User: The target is cyclo(L-leucyl-L-leucyl) synthase from Bacillus subtilis.

Target sequence: MTGMVTERRSVHFIAEALTENCREIFERRRHVLVGISPFNSRFSEDYIYRLIGWAKAQFKSVSVLLAGHEAANLLEALGTPRGKAERKVRKEVSRNRRFAERALVAHGGDPKAIHTFSDFIDNKAYQLLRQEVEHAFFEQPHFRHACLDMSREAIIGRARGVSLMMEEVSEDMLNLAVEYVIAELPFFIGAPDILEVEETLLAYHRPWKLGEKISNHEFSICMRPNQGYLIVQEMAQMLSEKRITSEG

Starting minibinder: KKFSPEIQEDLKVFKLINENAGDQNPEMRDTWQQIEASDDPAELNVLFPQFEAAVVRFMAEADAEEAAAAQ

Folding the sequences together gives this model.
């Protein structure tokens, strides 16, 4: 394969580690868990292709995390009947799986390294971490409030994208939607045990406000020493946004 | 505080870009070293565009390499 070798790491994305421990894990480049959220227009086929290409160029091993059935809870909170919400989630997850699968094959990754929360319902590590999260949610009002704040932002943002503004977000809506937050948290705090890898970082494009509080030891929940978080953003977008701000 | 909020934000963004890509781009790394050593806003106003140009060139090179590899 002479003439096909490229030694340049892909740098179309910029990674920022949440903590110093996250930076240390990132520097070892062993494994990354790429998060792809449902019902988010950012995750086009082209974006997923480029994001997974970046991950494969930066890390020895790449896995992808897709949503579980709990994503239907957000749609149900916004008024979508449960059955329809479940069908929409299955279609959305299936589409994202197809995109991730093609991207992994194209970049020489393992197309079987694509997971949903549902794949781990019988996994002991996931069950234990899920129980820890649920216990903290029940027993610690400030942890519960932080989880509900994440759910509130998701509900409000999606309502703005629909025709009708919701004037108030009810407690029932927040409690329904927060099940998604609870279901995903095991992958933010203890994914290595679930995936049976030595260490990993969850990569996503947003600052993780709950994770900042967890890292500051505000709750009983802790990130495992072999778990990190990366904020991963497009370099071109960061430069474009800075240029717009400078013109102010 | 030595610098305006706008300069401080640029410094944060450029530092992050250099941490991610500077080891693969001598022009970017060398320009960042000058930025890091500077206490002078007028000098930074000259260096910041130079750093941005280095980033743009680097991304164009990476895009070209990817296009060639895909063929």
């Amino acid at each position: 394969m002479t003439g096909m070798v490229t030694e340049r790491r892909s740098v179309h994305f910029i990674a920022e580690a949440l903590t110093e421990n996250c930076r240390e894990i990132f520097e070892r480049r062993r494994h990354v868990l790429v998060g792809i959220s449902p019902f988010n227009s950012r995750f086009s086929e082209d974006y997923i292709y480029r994001l997974i290409g970046w991950a494969k160029a930066q890390f020895k091993s790449v896995s992808v995390l897709l949503a579980g059935h709990e994503a239907a809870n957000l749609l149900e909170a916004l008024g979508t009947p449960r059955g329809k919400a479940e069908r929409k989630v299955r279609k959305e997850v299936s589409r994202n799986r197809r995109f991730a699968e093609r991207a992994l094959v194209a970049h020489g990754g393992d197309p079987k390294a694509i997971h949903t929360f549902s794949d781990f319902i019988d996994n002991k590590a996931y069950q234990l971490l899920r129980q820890e999260v649920e216990h903290a949610f029940f027993e610690q009002p400030h942890f519960r409030h932080a989880c509900l704040d994440m759910s509130r932002e998701a509900i409000i943002g999606r309502a703005r994208g629909v025709s009708l503004m919701m004037e108030e977000v009810s407690e029932d809506m927040l409690n329904l939607a927060v099940e998604y937050v609870i279901a995903e948290l095991p992958f933010f705090i203890g994914a290595p045990d679930i995936l049976e890898v030595e260490e990993t970082l969850l990569a996503y494009h947003r600052p993780w406000k709950l994770g900042e509080k967890i890292s500051n030891h505000e709750f009983s929940i802790c990130m495992r020493p072999n778990q990190g978080y990366l904020i991963v953003q497009e370099m071109a977008q960061m430069l474009s946004e800075k240029r717009i701000t400078s013109e102010g | 505080k030595k610098f305006s909020p706008e300069i401080q934000e640029d410094l944060k963004v450029f530092k992050l870009i250099n941490e991610n890509a500077g080891d693969q781009n001598p022009e970017m790394r060398d320009t960042w070293q000058q930025i890091e050593a500077s206490d002078d806003p007028a000098e930074l106003n000259v260096l910041f565009p130079q750093f941005e140009a280095a980033v743009v060139r680097f991304m164009a090179e990476a895009d070209a390499e990817e296009a060639a590899a895909a063929q």

Reply: Every structure and outcome here is predicted, and none is measured.

User: Binder Asn20 rests against target Ile14 and Ala15 and hydrogen-bonds to the Ala15 backbone. What is the expected effect of mutating asparagine 20 to leucine?

Reply: Binding is expected to fall sharply, and the binder cannot be placed reliably. Leucine's side chain cannot form that hydrogen bond, which may explain the loss.

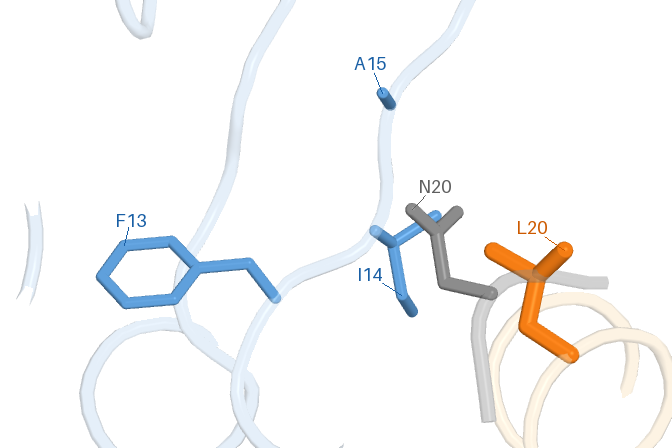
Asparagine 20 to leucine, with the old side chain gray, the new one orange, and target Phe13, Ile14 and Ala15 blue. Each close-up shows one of several predicted models, with close polar atoms joined by dashes; the text goes by what most predictions agree on, which may be fewer bonds.

User: Binder Gln24 touches target Arg8. Does glutamine 24 to aspartate push affinity up or down?

Reply: Down, by prediction. No dependable bound structure emerges to explain why, and the starting design remains the template.

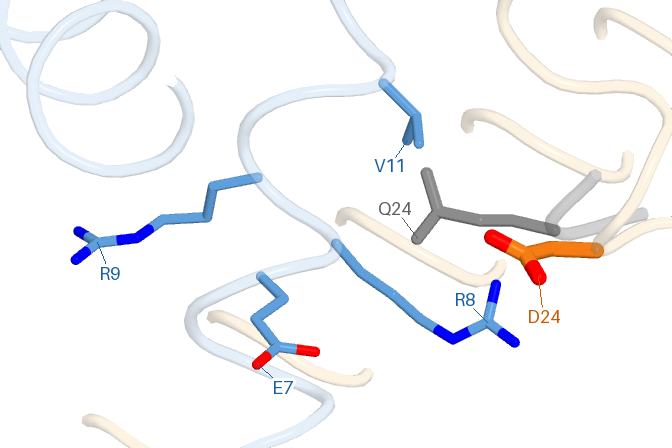
Glutamine 24 to aspartate, near target Glu7, Arg8, Arg9 and Val11.

User: Suppose the template acquires asparagine 20 to threonine, alanine 21 to tryptophan and methionine 59 to phenylalanine. On the target, the asparagine contacts Ile14 and Ala15, the alanine Val11, and the methionine Met235 and Ala236. Which way does binding move?

Reply: Steeply downward in the prediction, with no trustworthy placement. Threonine may be too short for the hydrogen bond, or the rings too bulky, but these effects cannot be separated.

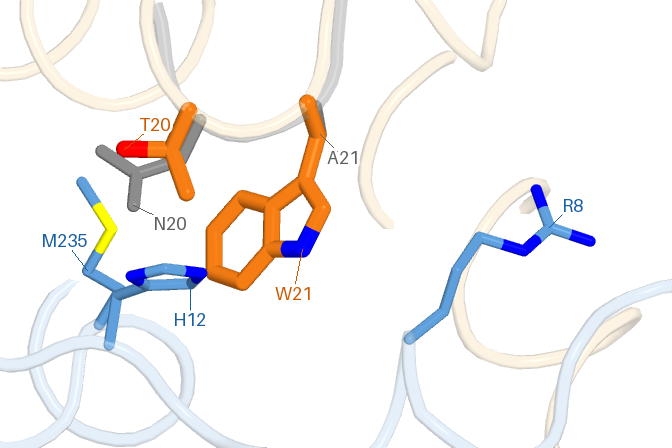
Asparagine 20 to threonine and alanine 21 to tryptophan, with the old binder overlaid on the new pose, near target Arg8, His12 and Met235.

User: Binder Ala21 and Phe58 both touch target Val11. Would alanine 21 to isoleucine with phenylalanine 58 to leucine make the binder better?

Reply: Probably, yes. Predicted binding improves, and this candidate becomes the template. Both new residues touch target Val11, and the binder's Asn20 backbone gains a hydrogen bond to target Arg9. Shifting bulk from the binder's third helix to its first may improve the fit.

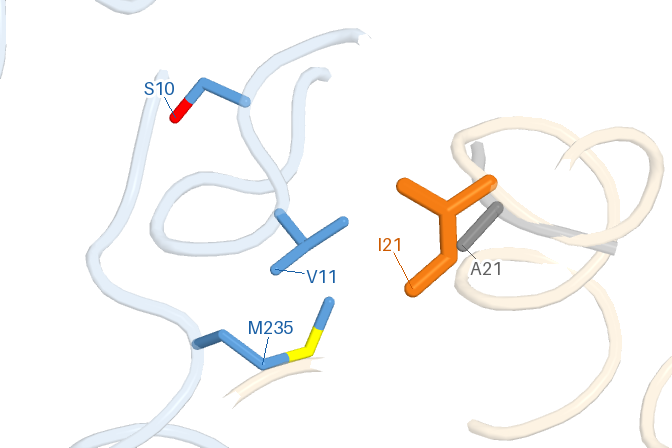
Alanine 21 to isoleucine, near target Ser10, Val11 and Met235.

User: Binder Phe14 and Phe48 have no consistent target contacts here, while Asn20 engages target Arg9, Ile14 and Ala15. Do phenylalanine 14 to isoleucine, asparagine 20 to tryptophan and phenylalanine 48 to arginine together loosen the hold?

Reply: Yes, the modelled hold is reduced. Binder Ile14 grazes target Lys242, and Arg48 finds no steady partner. Binder Trp20 spreads onto target Phe26 and Met235 and bonds to the backbone of Ser10 and Phe13 instead of Ala15. Its bulk may disturb its neighbours, since binder Ile21 leaves target Val11 and binder Asp23 loses its salt bridge to target Arg9, but no mutation is isolated.

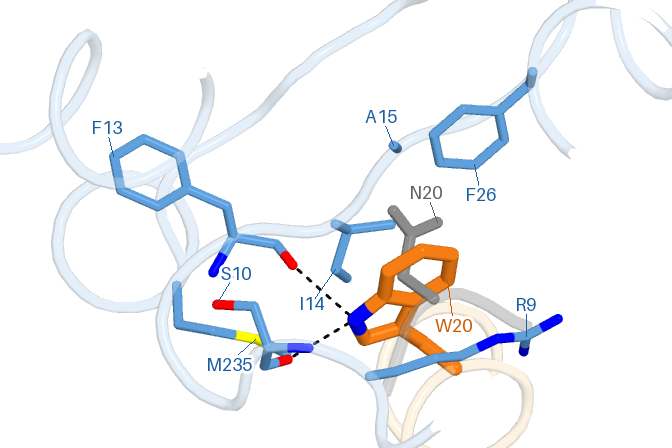
Asparagine 20 to tryptophan, among target Arg9, Ser10, Phe13, Ala15, Phe26 and Met235.

User: Binder Asn25 sits in a loop without lasting target contact. What should asparagine 25 to serine do?

Reply: It is expected to enhance binding slightly, and it joins the template. Serine has no lasting contact either, so the contacts leave the gain unexplained.

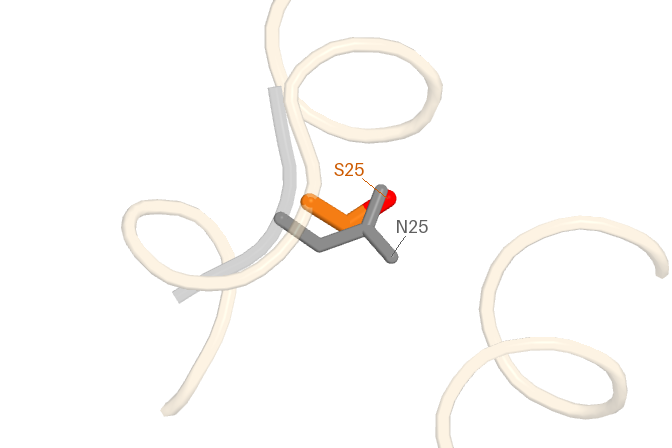
Asparagine 25 to serine, with no target residue near enough to draw.

User: Binder Phe14 and Glu52 now lie against target Ile244. Does phenylalanine 14 to histidine with glutamate 52 to threonine raise or lower affinity?

Reply: Neither, the prediction suggests, so the template stays. Both replacements still touch target Ile244, and the threonine adds target Thr245. Extra contact near this end of the target apparently offers little.

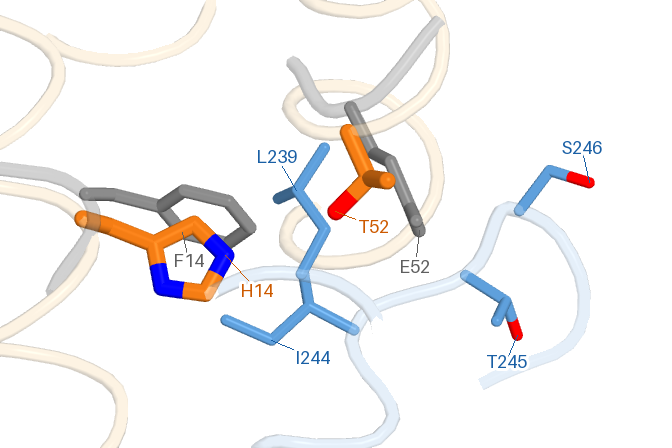
Glutamate 52 to threonine and phenylalanine 14 to histidine, near target Leu239, Ile244, Thr245 and Ser246.

User: In the binder's third helix, Val55 touches target Met235, while Val56 and Ala70 lack steady partners. Where would binding go with valine 55 to alanine, valine 56 to tyrosine and alanine 70 to serine?

Reply: Upward, by prediction, and all three enter the template. Binder Ala55 keeps target Met235, and binder Tyr56 reaches target Leu239. Binder Asp10, Ile17 and Ile21 gain contacts with target Lys242, Leu239 and Ile14, respectively. A smaller residue beside a longer one may seat the target helix better, though this candidate cannot divide the credit.

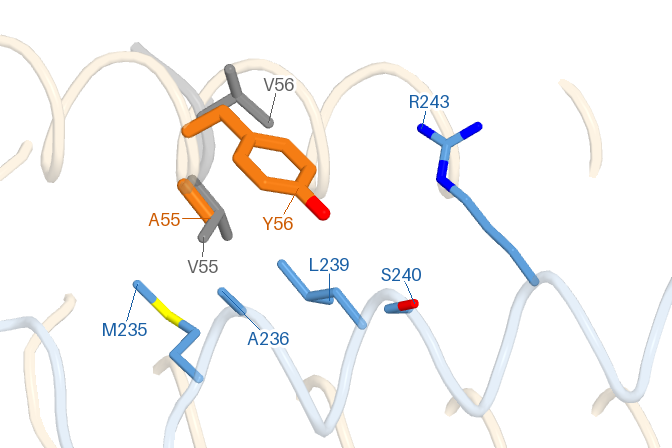
Valine 55 to alanine and valine 56 to tyrosine, near target Met235, Ala236 and Leu239.

User: Binder Leu58 touches target Val11. Would reverting leucine 58 to phenylalanine improve the binder?

Reply: Probably not; predicted binding is worse. The ring touches target Val11 and Arg8, but binder Glu65 loses its salt bridge to that arginine, and binder Ile21 and Ala55 part from target Ile14 and Met235. Leucine seems to leave its neighbours more room.

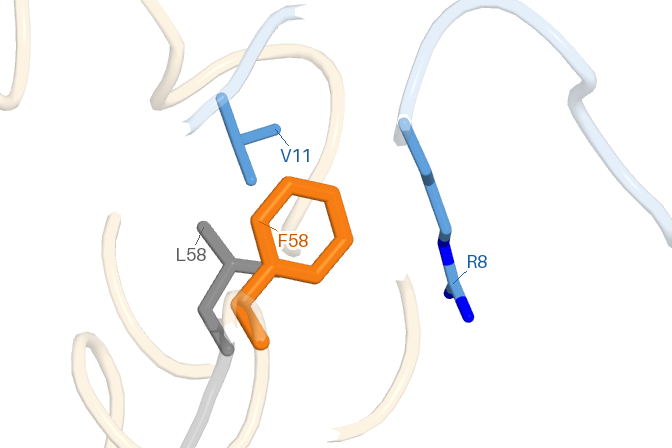
Leucine 58 to phenylalanine, beside target Arg8 and Val11.

User: Binder Tyr56 and Leu58 cover target Leu239 and Val11. Does tyrosine 56 to isoleucine with leucine 58 to phenylalanine weaken the hold?

Reply: Yes, the computed hold is far weaker. Binder Phe58 again meets target Arg8 and Val11, while the isoleucine only brushes target Leu239 and Arg243. The drop exceeds that from phenylalanine alone, suggesting that tyrosine's reach matters.

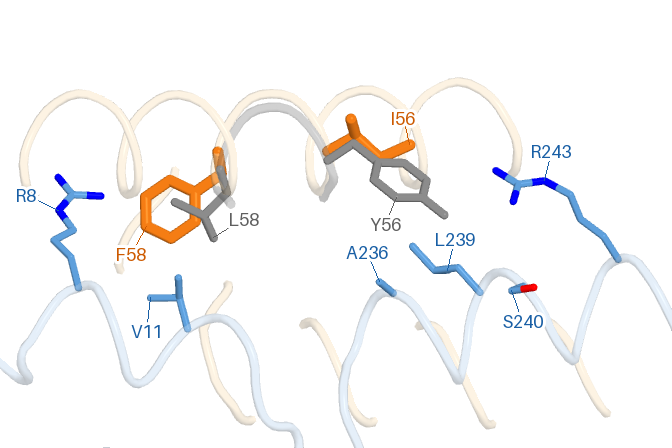
Tyrosine 56 to isoleucine and leucine 58 to phenylalanine, near target Arg8, Val11, Leu239 and Arg243.

User: Binder Glu52 forms a salt bridge with target Lys242. What effect is expected from glutamate 52 to glutamine?

Reply: Essentially none is predicted, and the template keeps glutamate. Glutamine hydrogen-bonds to the target's Leu239 backbone instead, so the charge appears dispensable.

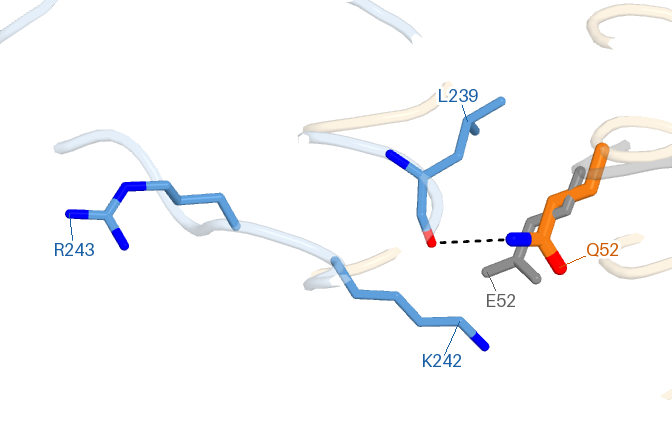
Glutamate 52 to glutamine, near target Leu239, Lys242 and Arg243.

User: Binder Thr31, in the second helix, has no regular target contact, while Tyr56 and Leu58 meet target Leu239 and Val11. Do threonine 31 to isoleucine, tyrosine 56 to valine and leucine 58 to phenylalanine send affinity up or down?

Reply: Far down, as modelled. The isoleucine gains no steady contact, the phenylalanine keeps target Val11, and the valine scarcely reaches target Leu239. A short residue at 56 probably compounds the cost of the ring at 58 again.

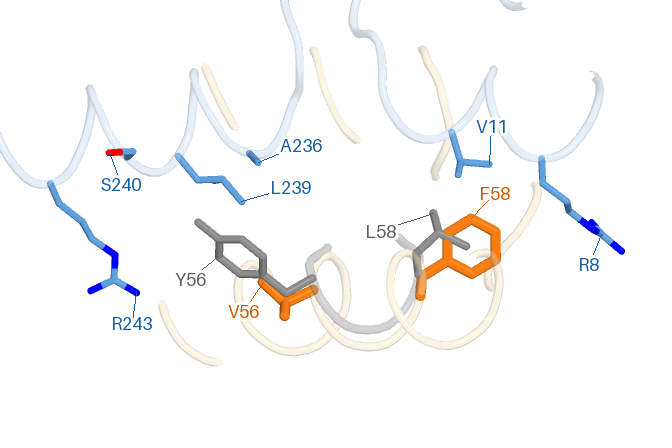
Tyrosine 56 to valine and leucine 58 to phenylalanine, near target Arg8, Val11 and Leu239.

User: Binder Ile17 nestles among target Ile14, Met235 and Leu239, and binder Ala62 skims target Arg8 and Val11. If the template takes isoleucine 17 to tryptophan and alanine 62 to glutamate, where does binding move?

Reply: Downward, the prediction says. Tryptophan keeps those partners and adds target Met238, but binder Leu16 and Ile21 lose target Ile14. Glutamate touches target Val11 and the similarly charged Glu7. Crowding, repulsion or both could be responsible.

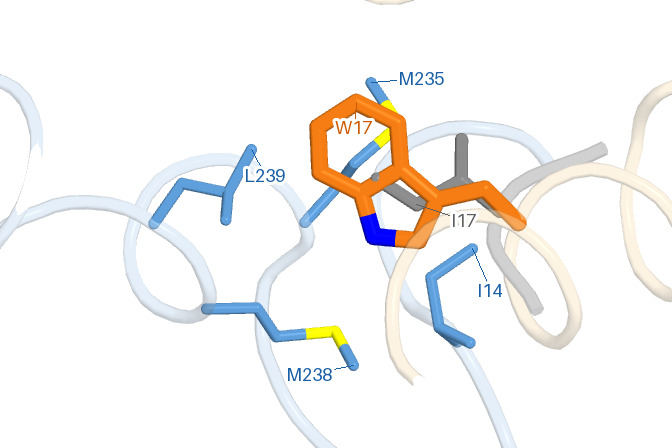
Isoleucine 17 to tryptophan, among target Ile14, Met235, Met238 and Leu239.

User: Binder Asn20 touches target Ile14 and bonds to the Ala15 backbone. Would asparagine 20 to glutamine be an improvement?

Reply: Probably not; predicted binding is slightly worse. Glutamine preserves both interactions, which may limit the damage, but binder Ile17 loses target Leu239. The extra length may nudge the binder's helix.

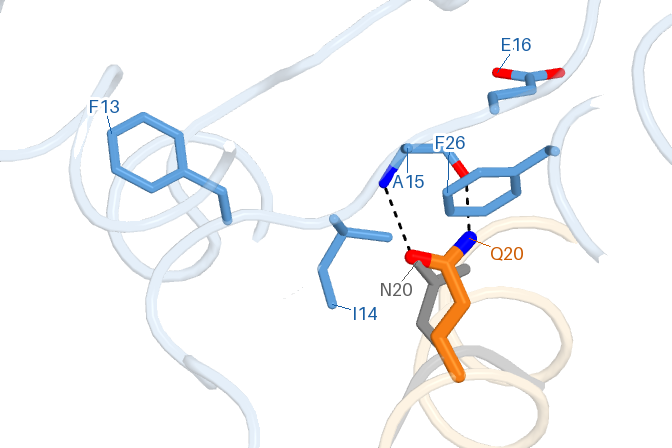
Asparagine 20 to glutamine, near target Ile14, Ala15 and Glu16.

User: Binder Gln24 now only grazes target Arg8, Arg9 and Val11. Does glutamine 24 to aspartate reduce this template's hold?

Reply: No, the predicted hold is about the same, and the template is unchanged. Aspartate touches target Val11 and sits near the negative Glu7. The same mutation hurts the starting design, perhaps because glutamine there leans more firmly on target Arg8.

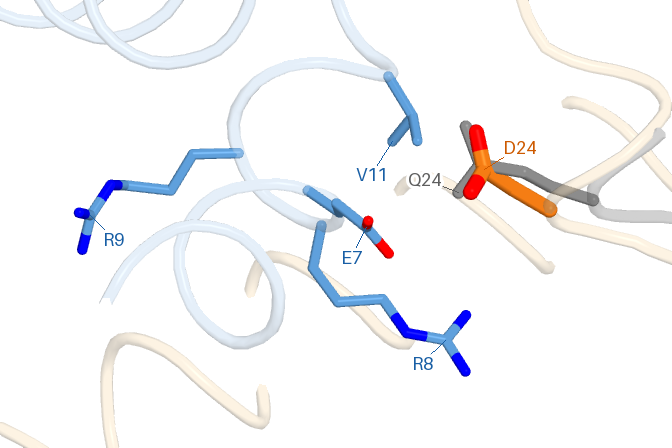
Glutamine 24 to aspartate, beside target Glu7, Arg8, Arg9 and Val11.

User: Which candidate is best overall?

Reply: The current template, which is predicted to bind far better than the start. It carries alanine 21 to isoleucine, asparagine 25 to serine, valine 55 to alanine, valine 56 to tyrosine, phenylalanine 58 to leucine and alanine 70 to serine, and its interface is modelled with confidence.

Final sequence: KKFSPEIQEDLKVFKLINENIGDQSPEMRDTWQQIEASDDPAELNVLFPQFEAAAYRLMAEADAEEAAASQ

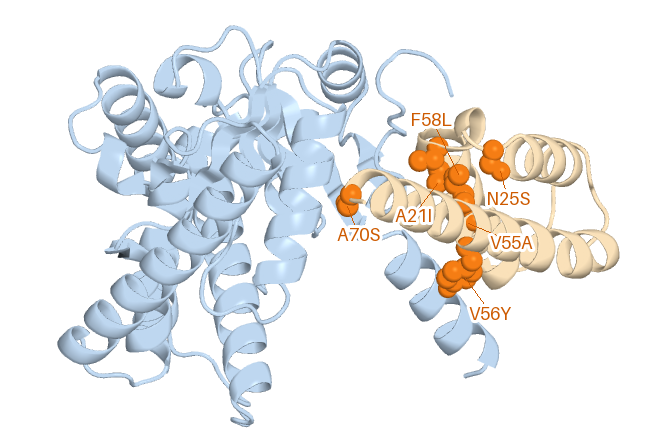
The whole final complex, with the target pale blue, the binder pale orange and side chains that differ from the start as orange spheres.

User: What does this target want from a binder?

Reply: The predictions favor a fitted hydrophobic surface over target Val11, the strand residue Ile14, and the helix bearing Met235 and Leu239. The binder supplies it with aliphatic Leu16, Ile17, Ile21 and Leu58, small Ala55, far-reaching aromatic Tyr56 and flexible Met59. They also favor a short amide at binder position 20, bonded to the target's Ala15 backbone.

Around that core, acidic binder residues meet target Arg8 (Glu61 and Glu65), Arg9 (Asp23), His12 (Asp63) and Lys242 (Asp10 and Glu52). Only Glu52 is varied among these, and neutral replacements do about as well.

The predictions disfavor leucine at binder position 20, phenylalanine at 58 and, at least alongside that phenylalanine, short branched residues at 56. Tryptophan at 17, 20 or 21 and glutamate at 62 are also suspect, although each appears only with other mutations.